Researcher: An arginine touched by both antibody chains marks this site on a Streptomyces tetratricopeptide repeat protein.

The target sequence is: MAWIASERGDHYRLTGRHEEASAALRDCLSREPEDANSWAILGELHRLRGEYEEALRHLDHALSPSPDYGYAYAERARVYVALGRTEEARADLERSPTRDGS

The starting antibody Fv is: VH: DVKLVESGGGLVKLGGSLKLSCAASGFTFSKYWMSWVRQTPEKRLELVATISGYEGNKYHPDTMKGRFTISRDNAKNTLYLQMSSLKSEDTALYYCARARDPFTGALEYWGQGTTLTVSS VL: DVVMTQTPLSLPVSLGDPASISCRSSQSLDKSFGDTGLHWYLQKPGQSPKLLIYKASNRASGVPDKFSGSGSGTDFTLKISRVEAEDQGVYFCSQDKSLLPTFGGGTKLEIK

Backbone model:
Amino acid sequence: MAWIASERGDHYRLTGRHEEASAALRDCLSREPEDANSWAILGELHRLRGEYEEALRHLDHALSPSPDYGYAYAERARVYVALGRTEEARADLERSPTRDGS
Amino acid sequence: DVKLVESGGGLVKLGGSLKLSCAASGFTFSKYWMSWVRQTPEKRLELVATISGYEGNKYHPDTMKGRFTISRDNAKNTLYLQMSSLKSEDTALYYCARARDPFTGALEYWGQGTTLTVSS
Amino acid sequence: DVVMTQTPLSLPVSLGDPASISCRSSQSLDKSFGDTGLHWYLQKPGQSPKLLIYKASNRASGVPDKFSGSGSGTDFTLKISRVEAEDQGVYFCSQDKSLLPTFGGGTKLEIK
């Protein structure tokens, strides 16, 4: 079941097992390519590894079918900050929740 | 049957404007990243612009800055390239291309291209 | 800003012989999680480019197993185990490490 693979991927992410997280999330996306959560988590994994353009590719895909997805906007804003694209970051933060533990 | 058909090319004078279209069929158009790639008379391939699926976030190389704008109409399954301030170096065969999948920028399907000739 | 350099620019090959084409990038094309941002295209005479190899070593749909890609980092190779007339054309490498892909200058393969 695709949601089980997504849940496993998120668990691997939270425990720092990034390679296993990516494998599980890609398994989910092979069956449910519209799953915004899995796209956003893959985007976060790329951001954490400094791969900002790859992170944008994933986060743009997460936000296309789910334009209200605050987590993805928060992550994309972090990517835009890292790239020095302050106006884009500001716009994304307006679309995300203000509850930020980072 | 994925099909991409470019149109709108022709002969245009220096400084002129032209809009290219690409009609897409055989797939869910709104889902895919789409690109314009040109082939110069010297046969070099150059990305002109790329646009993400759904929302349509647009990306252009600095060399195309301000002169070329990619856009899409998901209801009409059509990709566009608006070109202005045309220069002689813009003479090329312009291809519409679709990404293979969301994980890579590999361009799996290409149209036949439409020719733009910029004359003085 | 990723510059792609192909060698050789012209590759005459006898029918049935192997061929090898090199592509180098100005920066590493490695991505996390096994994604390599290097792709190969073939443009046959009078045709549009067609995807041949993606992610350095994966054959696109319908591509025969005589085509193989290898490499990582900045150095990549496309090999053709046995060249036939229908393999003639220009081979391009391309990077997608950035959102704005760039292409190599091409390698023209001809039967001599």
């Amino acid at each position: 079941m695709a949601w089980i693979a997504s849940e496993r991927g998120d668990h691997y992410r939270l425990t720092g097992r990034h390679e296993e997280a990516s494998a599980a999330l890609r398994d989910c996306l092979s069956r449910e390519p519209e799953d915004a959560n899995s796209w956003a988590i893959l985007g976060e994994l790329h951001r954490l590894r400094g791969e900002y353009e790859e992170a944008l590719r994933h986060l743009d895909h997460a936000l296309s079918p789910s334009p209200d997805y605050g987590y993805a906007y928060a992550e994309r804003a972090r990517v835009y900050v890292a790239l020095g694209r302050t106006e884009e970051a500001r716009a994304d933060l307006e679309r995300s929740p203000t509850r930020d533990g980072s | 049957d994925v099909k991409l058909v470019e149109s709108g090319g022709g002969l245009v004078k220096l400084g002129g404007s032209l809009k290219l279209s690409c009609a897409a069929s055989g797939f869910t158009f709104s889902k895919y990243w789409m690109s314009w790639v040109r082939q110069t008379p010297e046969k070099r391939l150059e990305l002109v612009a790329t646009i993400s699926g759904y929302e349509g976030n647009k990306y252009h190389p600095d060399t195309m800055k301000g002169r070329f704008t990619i856009s899409r109409d998901n209801a009409k399954n059509t990709l566009y390239l608006q070109m202005s301030s045309l220069k002689s170096e813009d003479t090329a065969l312009y291809y519409c291309a679709r990404a293979r999948d969301p994980f890579t920028g590999a361009l799996e399907y290409w149209g036949q291209g439409t020719t733009l000739t910029v004359s003085s | 800003d990723v510059v792609m350099t192909q060698t050789p620019l012209s590759l005459p090959v006898s029918l049935g012989d192997p061929a090898s084409i090199s592509c180098r990038s100005s920066q590493s094309l490695d991505k996390s999680f096994g994604d390599t941002g290097l792709h190969w295209y073939l443009q046959k005479p009078g045709q549009s480019p067609k995807l041949l190899i993606y992610k350095a070593s994966n054959r696109a749909s319908g591509v025969p197993d005589k085509f193989s890609g290898s490499g990582s980092g900045t150095d990549f190779t496309l090999k053709i185990s046995r060249v036939e007339a229908e393999d003639q054309g220009v081979y391009f490498c391309s990077q997608d490490k950035s959102l704005l892909p760039t292409f190599g200058g091409g390698t023209k393969l001809e039967i001599k």

Modeller: Every structure here is a model, and every effect on binding is predicted from those models, not measured. Numbering is sequential along each chain. Each design modifies the baseline, meaning the best design so far.

Researcher: Does changing heavy-chain glutamate 55 to leucine, tyrosine 59 to phenylalanine and glycine 105 to methionine enhance affinity?

Modeller: No, predicted affinity is diminished. Phenylalanine lacks the hydroxyl with which heavy-chain Tyr59 can hydrogen-bond to target Asp60, while the other two positions only graze the target beforehand. That loss may matter, but no reliable pose emerges.

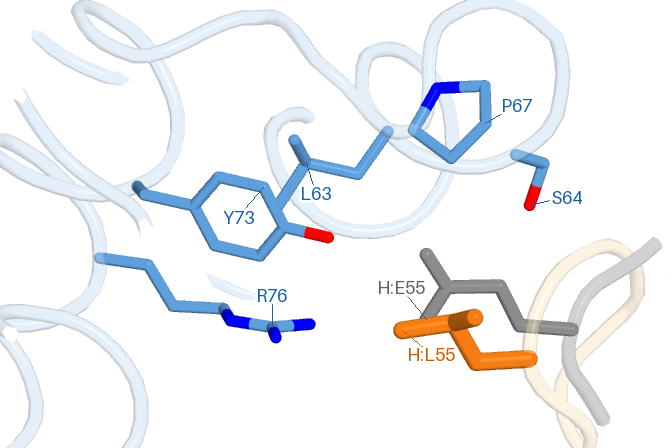
Heavy-chain glutamate 55 to leucine, overlaid on the baseline pose, with the old side chain gray, the new orange, and target Leu63, Ser64, Pro67, Tyr73 and Arg76 blue. Dashes in these pictures mark polar contacts in a single prediction; some don't hold up in repeat predictions, and the text doesn't count them.

Researcher: Does heavy-chain asparagine 57 to aspartate, with light-chain serine 32 to aspartate and phenylalanine 33 to leucine, weaken or strengthen association?

Modeller: It weakens the modelled association. Heavy-chain Asn57 hydrogen-bonds to target Asp60, and light-chain Ser32 to target Arg49 and Glu51. The new pose is uncertain, but both aspartates would face acids, suggesting repulsion.

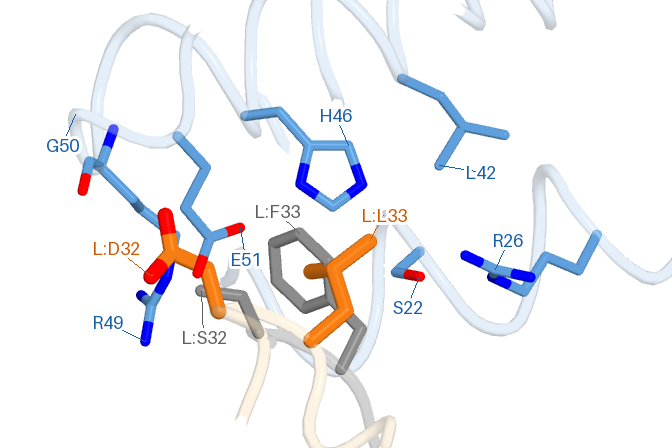
Light-chain phenylalanine 33 to leucine and serine 32 to aspartate, overlaid near target His46, Arg49 and Glu51.

Researcher: Is heavy-chain glycine 53 to serine an improvement or a regression?

Modeller: A predicted improvement, and it becomes the baseline. The backbone hydrogen bond to target Ser64 persists, and heavy-chain Trp33 gains packing against target Asp60. Serine, being less flexible than glycine, may steady the loop.

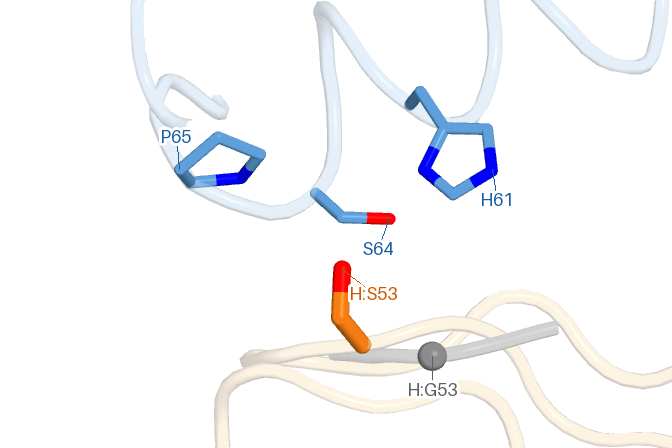
Heavy-chain glycine 53 to serine, beside target His61, Ser64 and Pro65.

Researcher: Is affinity enhanced by heavy-chain serine 52 to lysine, with light-chain aspartate 96 to histidine and leucine 99 to lysine?

Modeller: No, computed affinity falls sharply. In the baseline, light-chain Asp96 and Leu99 both contact target Arg57. Removing an acid and adding a positive charge near arginine is plausibly unfavorable, though the new contacts are unresolved.

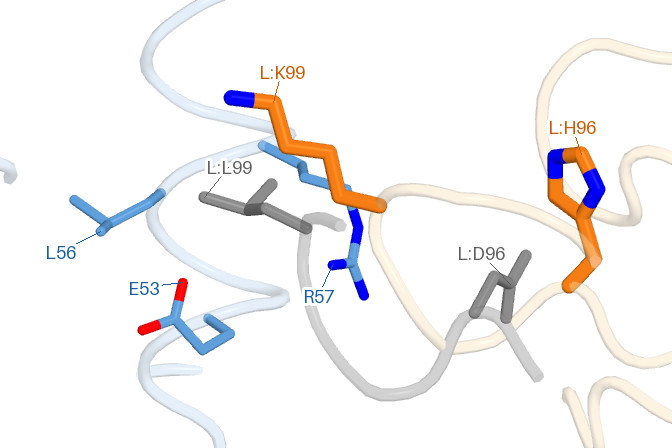
Light-chain leucine 99 to lysine and aspartate 96 to histidine, near target Glu53, Leu56 and Arg57.

Researcher: How does association respond to heavy-chain glutamate 55 to glycine, with light-chain phenylalanine 33 to leucine and serine 98 to threonine?

Modeller: It is predicted to weaken greatly. Light-chain Phe33 nestles among target His18, Glu19, Ser22, Leu45, His46 and Arg49. Leucine may fill that helical pocket poorly, but with three replacements and no dependable pose, the cause stays open.

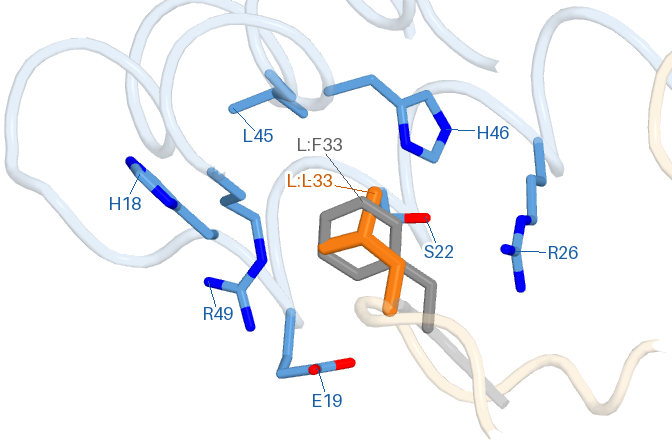
Light-chain phenylalanine 33 to leucine, among target His18, Leu45, His46 and Arg49.

Researcher: Does binding improve or regress with heavy-chain tyrosine 59 to proline, plus light-chain aspartate 35 to glutamate and serine 98 to tyrosine?

Modeller: A large regression is predicted, with no settled pose. Proline cannot reproduce tyrosine's hydrogen bond to target Asp60, and the longer glutamate may misalign the salt bridge from light-chain Asp35 to target Arg26.

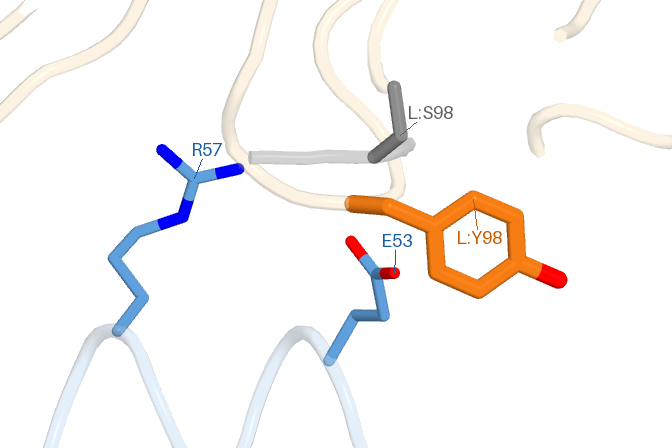
Light-chain serine 98 to tyrosine, overlaid near target Glu53 and Arg57.

Researcher: Do heavy-chain serine 52 to alanine and proline 102 to asparagine, with light-chain aspartate 96 to arginine, enhance affinity?

Modeller: No, expected affinity is much diminished. Heavy-chain Pro102 rests against target Trp39 and His61, rings that polar asparagine may suit less well. The new arginine could also repel target Arg57, although its placement is uncertain.

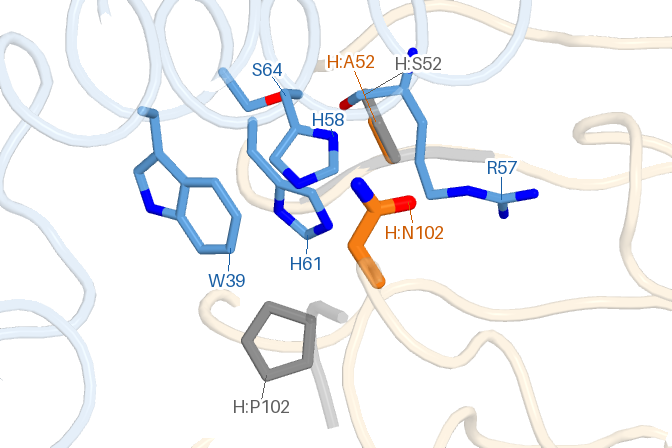
Heavy-chain proline 102 to asparagine and serine 52 to alanine, overlaid near target Trp39, His61 and Ser64.

Researcher: Does light-chain serine 98 to threonine alone weaken or strengthen association?

Modeller: Neither; predicted binding is comparable, so the baseline keeps serine. Both residues lie against target Glu53. The extra methyl seems tolerated, which points to the other replacements in the earlier design containing it.

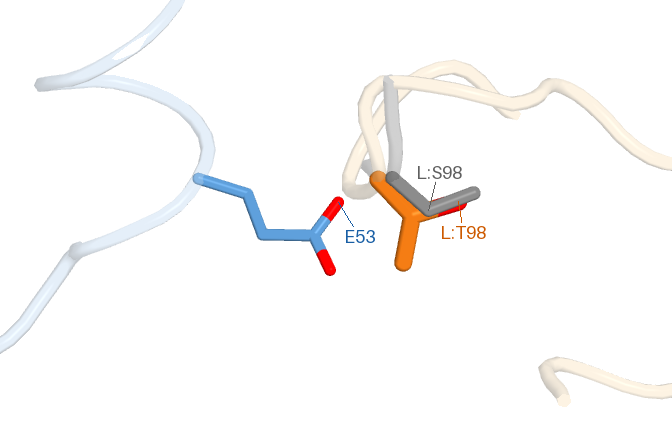
Light-chain serine 98 to threonine, beside target Glu53.

Researcher: Are heavy-chain tyrosine 54 to asparagine and glutamate 55 to glutamine, with light-chain leucine 99 to threonine, an improvement or a regression?

Modeller: A steep computed regression, without a trustworthy pose. Heavy-chain Tyr54 hydrogen-bonds to target Glu34 and leans on Ser64 and Pro65, while light-chain Leu99 covers target Leu56 and Arg57. Smaller polar residues might lose packing at either place.

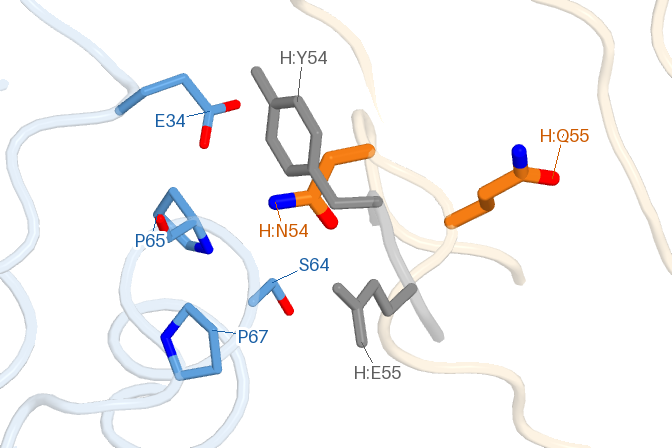
Heavy-chain tyrosine 54 to asparagine and glutamate 55 to glutamine, near target Glu34, Ser64 and Pro65.

Researcher: Does light-chain leucine 99 to serine by itself enhance affinity?

Modeller: No, predicted affinity drops heavily, and the pose is unresolved. Serine could still offer the backbone hydrogen bond to target Glu53, so the likely loss is leucine's nonpolar contact with target Leu56 and Arg57.

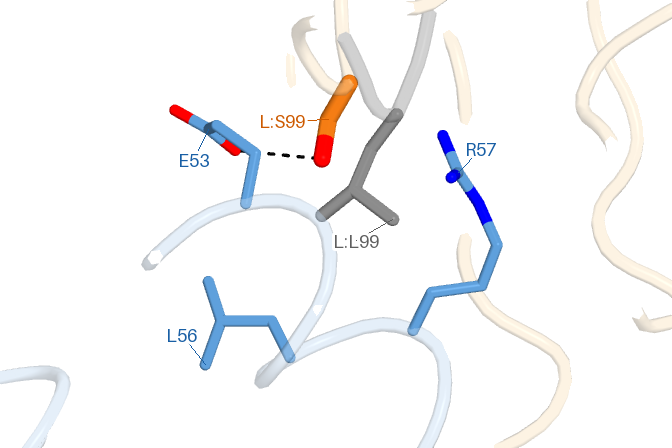
Light-chain leucine 99 to serine, beside target Glu53, Leu56 and Arg57.

Researcher: Do heavy-chain tryptophan 33 to threonine and tyrosine 59 to lysine, with light-chain phenylalanine 33 to tryptophan, weaken or strengthen association?

Modeller: They greatly weaken it in the model, leaving no clear pose. Heavy-chain Trp33 contacts target Arg57, Asp60 and His61, and heavy-chain Tyr59 bonds to that same aspartate. Losing either could matter, or tryptophan could overfill phenylalanine's pocket.

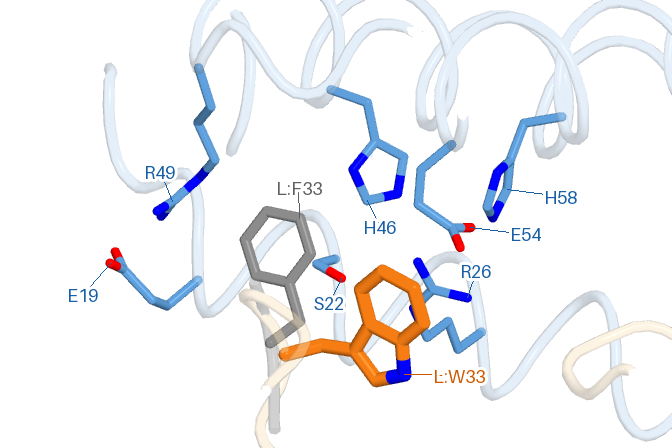
Light-chain phenylalanine 33 to tryptophan, among target Ser22, Arg26, His46 and Arg49.

Researcher: Is heavy-chain tyrosine 59 to leucine, with light-chain aspartate 35 to arginine and aspartate 96 to arginine, a step forward or back?

Modeller: A long step back in predicted binding. The two aspartates meet target Arg26 and Arg57 respectively, so reversing their charges probably brings repulsion, though the new geometry is unreliable.

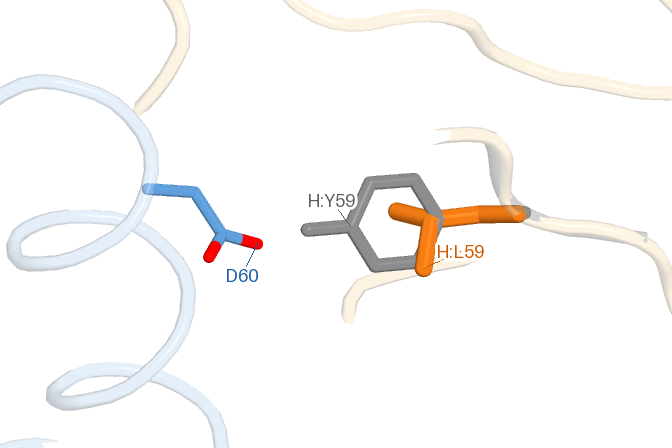
Heavy-chain tyrosine 59 to leucine, overlaid beside target Asp60.

Researcher: Does affinity rise with heavy-chain serine 53 to glycine, tyrosine 54 to phenylalanine and glutamate 55 to glycine?

Modeller: No, modelled affinity declines. This undoes the helpful serine and removes the hydroxyl available to target Glu34. Two extra glycines may also loosen the loop, but there is no firm pose to check.

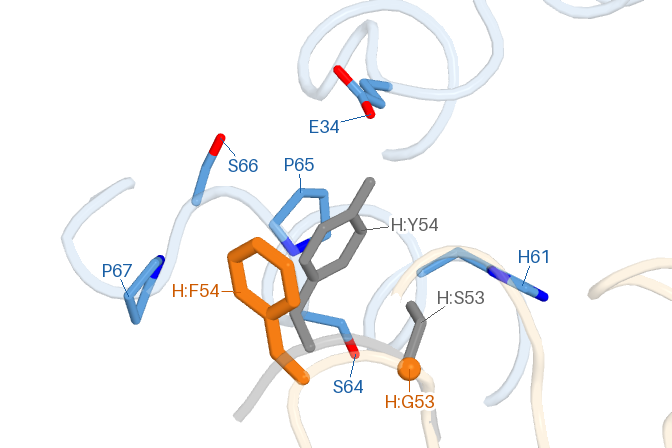
Heavy-chain tyrosine 54 to phenylalanine and serine 53 to glycine, overlaid near target Glu34, Ser64 and Pro65.

Researcher: Does light-chain leucine 99 to tyrosine weaken or strengthen association?

Modeller: It markedly weakens the computed association, with no convincing pose. Since small serine and bulky tyrosine both fare badly, the surface at target Leu56 and Arg57 seems to prefer a medium-sized aliphatic side chain.

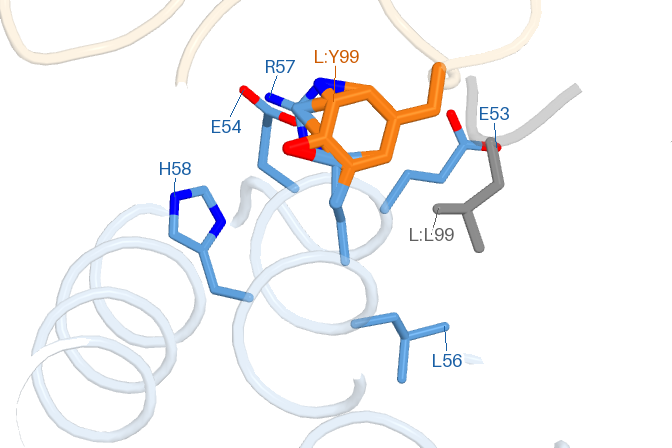
Light-chain leucine 99 to tyrosine, near target Glu53, Leu56 and Arg57.

Researcher: Is heavy-chain serine 53 to glycine, with light-chain lysine 31 to arginine and serine 32 to arginine, an improvement or a regression?

Modeller: A major predicted regression. Light-chain Lys31 forms a salt bridge with target Glu54, and light-chain Ser32 sits against target Arg49. Arginines might crowd that patch, compounding the loss of heavy-chain Ser53, though their positions are undetermined.

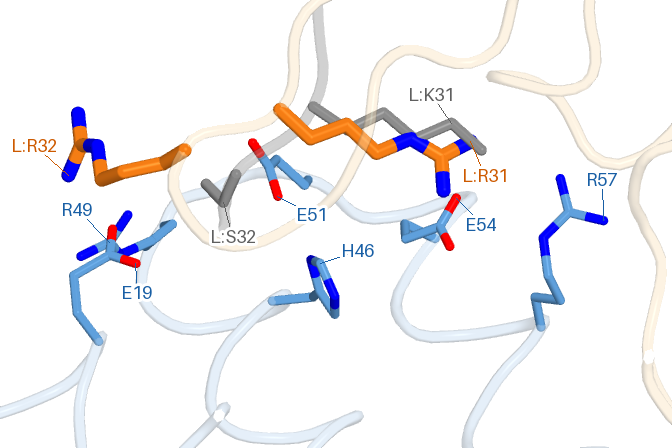
Light-chain serine 32 to arginine and lysine 31 to arginine, overlaid near target Arg49, Glu51 and Glu54.

Researcher: Do heavy-chain tyrosine 54 to glycine, alanine 99 to glycine and phenylalanine 103 to isoleucine enhance affinity?

Modeller: Yes, predicted affinity is greatly enhanced, and this becomes the baseline. Heavy-chain Phe103 touches target Arg26, Leu29 and Trp39; isoleucine keeps Trp39 and reaches target Arg57, His58 and His61 instead. Its branched shape may fit better between these helices, though its effect is not isolated.

Heavy-chain Gly54 only brushes target Ser64, and heavy-chain position 99 has no persistent contact before or after. The gain comes despite heavy-chain Trp33 and Ser53 losing their hydrogen bonds and heavy-chain Pro102 leaving target Trp39.

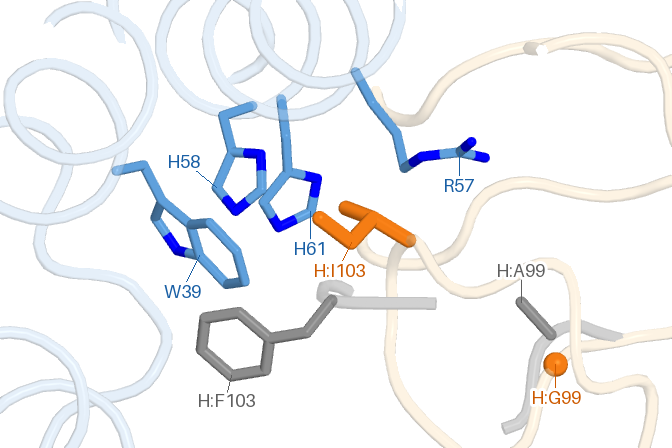
Heavy-chain phenylalanine 103 to isoleucine and alanine 99 to glycine, with the old binder laid onto the new pose near target Trp39, Arg57, His58 and His61.

Researcher: Do heavy-chain lysine 31 to arginine and tryptophan 33 to glutamine, with light-chain aspartate 30 to glutamate, weaken or strengthen association?

Modeller: They strengthen the predicted association and are kept. Their own contacts do not explain it: arginine still touches target Glu34 but loses lysine's salt bridge, glutamine gives up tryptophan's packing on target Arg57 and Asp60, and glutamate makes no lasting contact. The benefit may be indirect, since light-chain Asp96 gains packing and a salt bridge with target Arg57, which light-chain Leu99 no longer rests against.

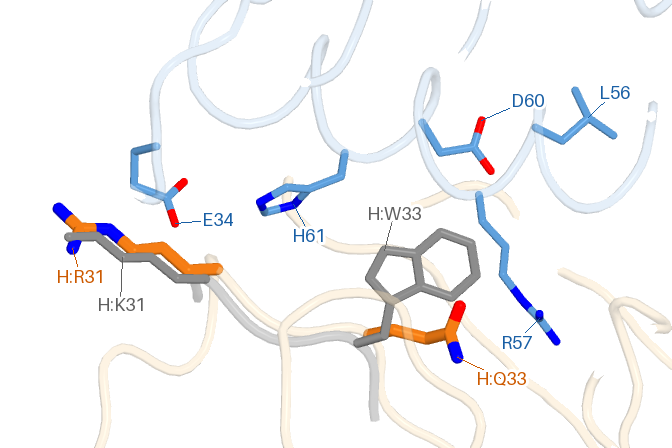
Heavy-chain lysine 31 to arginine and tryptophan 33 to glutamine, near target Glu34, Arg57 and Asp60.

Researcher: Which design is best overall?

Modeller: That one, predicted to bind far better than the start, with a confidently modelled interface. It carries heavy-chain Arg31, Gln33, Ser53, Gly54, Gly99 and Ile103, plus light-chain Glu30.

Its sequence is: VH: DVKLVESGGGLVKLGGSLKLSCAASGFTFSRYQMSWVRQTPEKRLELVATISSGEGNKYHPDTMKGRFTISRDNAKNTLYLQMSSLKSEDTALYYCARGRDPITGALEYWGQGTTLTVSS VL: DVVMTQTPLSLPVSLGDPASISCRSSQSLEKSFGDTGLHWYLQKPGQSPKLLIYKASNRASGVPDKFSGSGSGTDFTLKISRVEAEDQGVYFCSQDKSLLPTFGGGTKLEIK

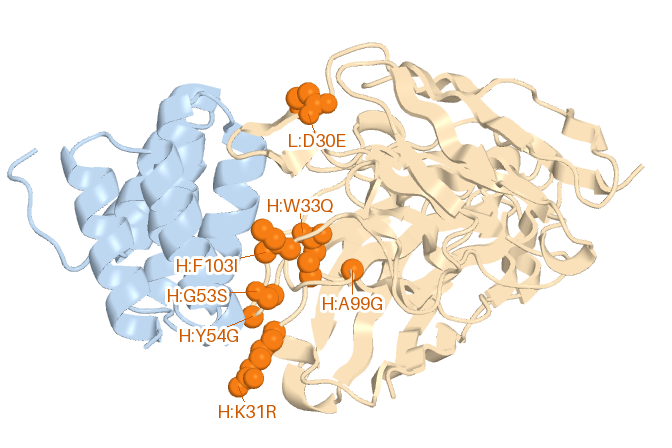
The whole final complex, with the target pale blue, the binder pale orange and side chains that differ from the start as orange spheres.

Researcher: What does this target want from a binder?

Modeller: The predictions favor closely fitted nonpolar side chains: light-chain Phe33 in the pocket around target Leu45 and His46, light-chain Leu99 against target Glu53, and heavy-chain Ile103 between target Trp39 and His61. Of these, only the leucine is supported by single replacements.

Around them, they favor acids at light-chain 35 and 96 for target Arg26 and Arg57, light-chain Lys31 for target Glu54, and small, polar light-chain Ser32 for target Arg49 and Glu51. Heavy-chain Asn57 and Tyr59 supply hydrogen bonds to target Asp60, and heavy-chain Ser53 to target His61 and Ser64.

They disfavor serine or tyrosine at light-chain 99. Less certainly, because those replacements come in groups, they also disfavor resizing light-chain Phe33, replacing heavy-chain Tyr59, and setting like charges against the target's arginines and acids.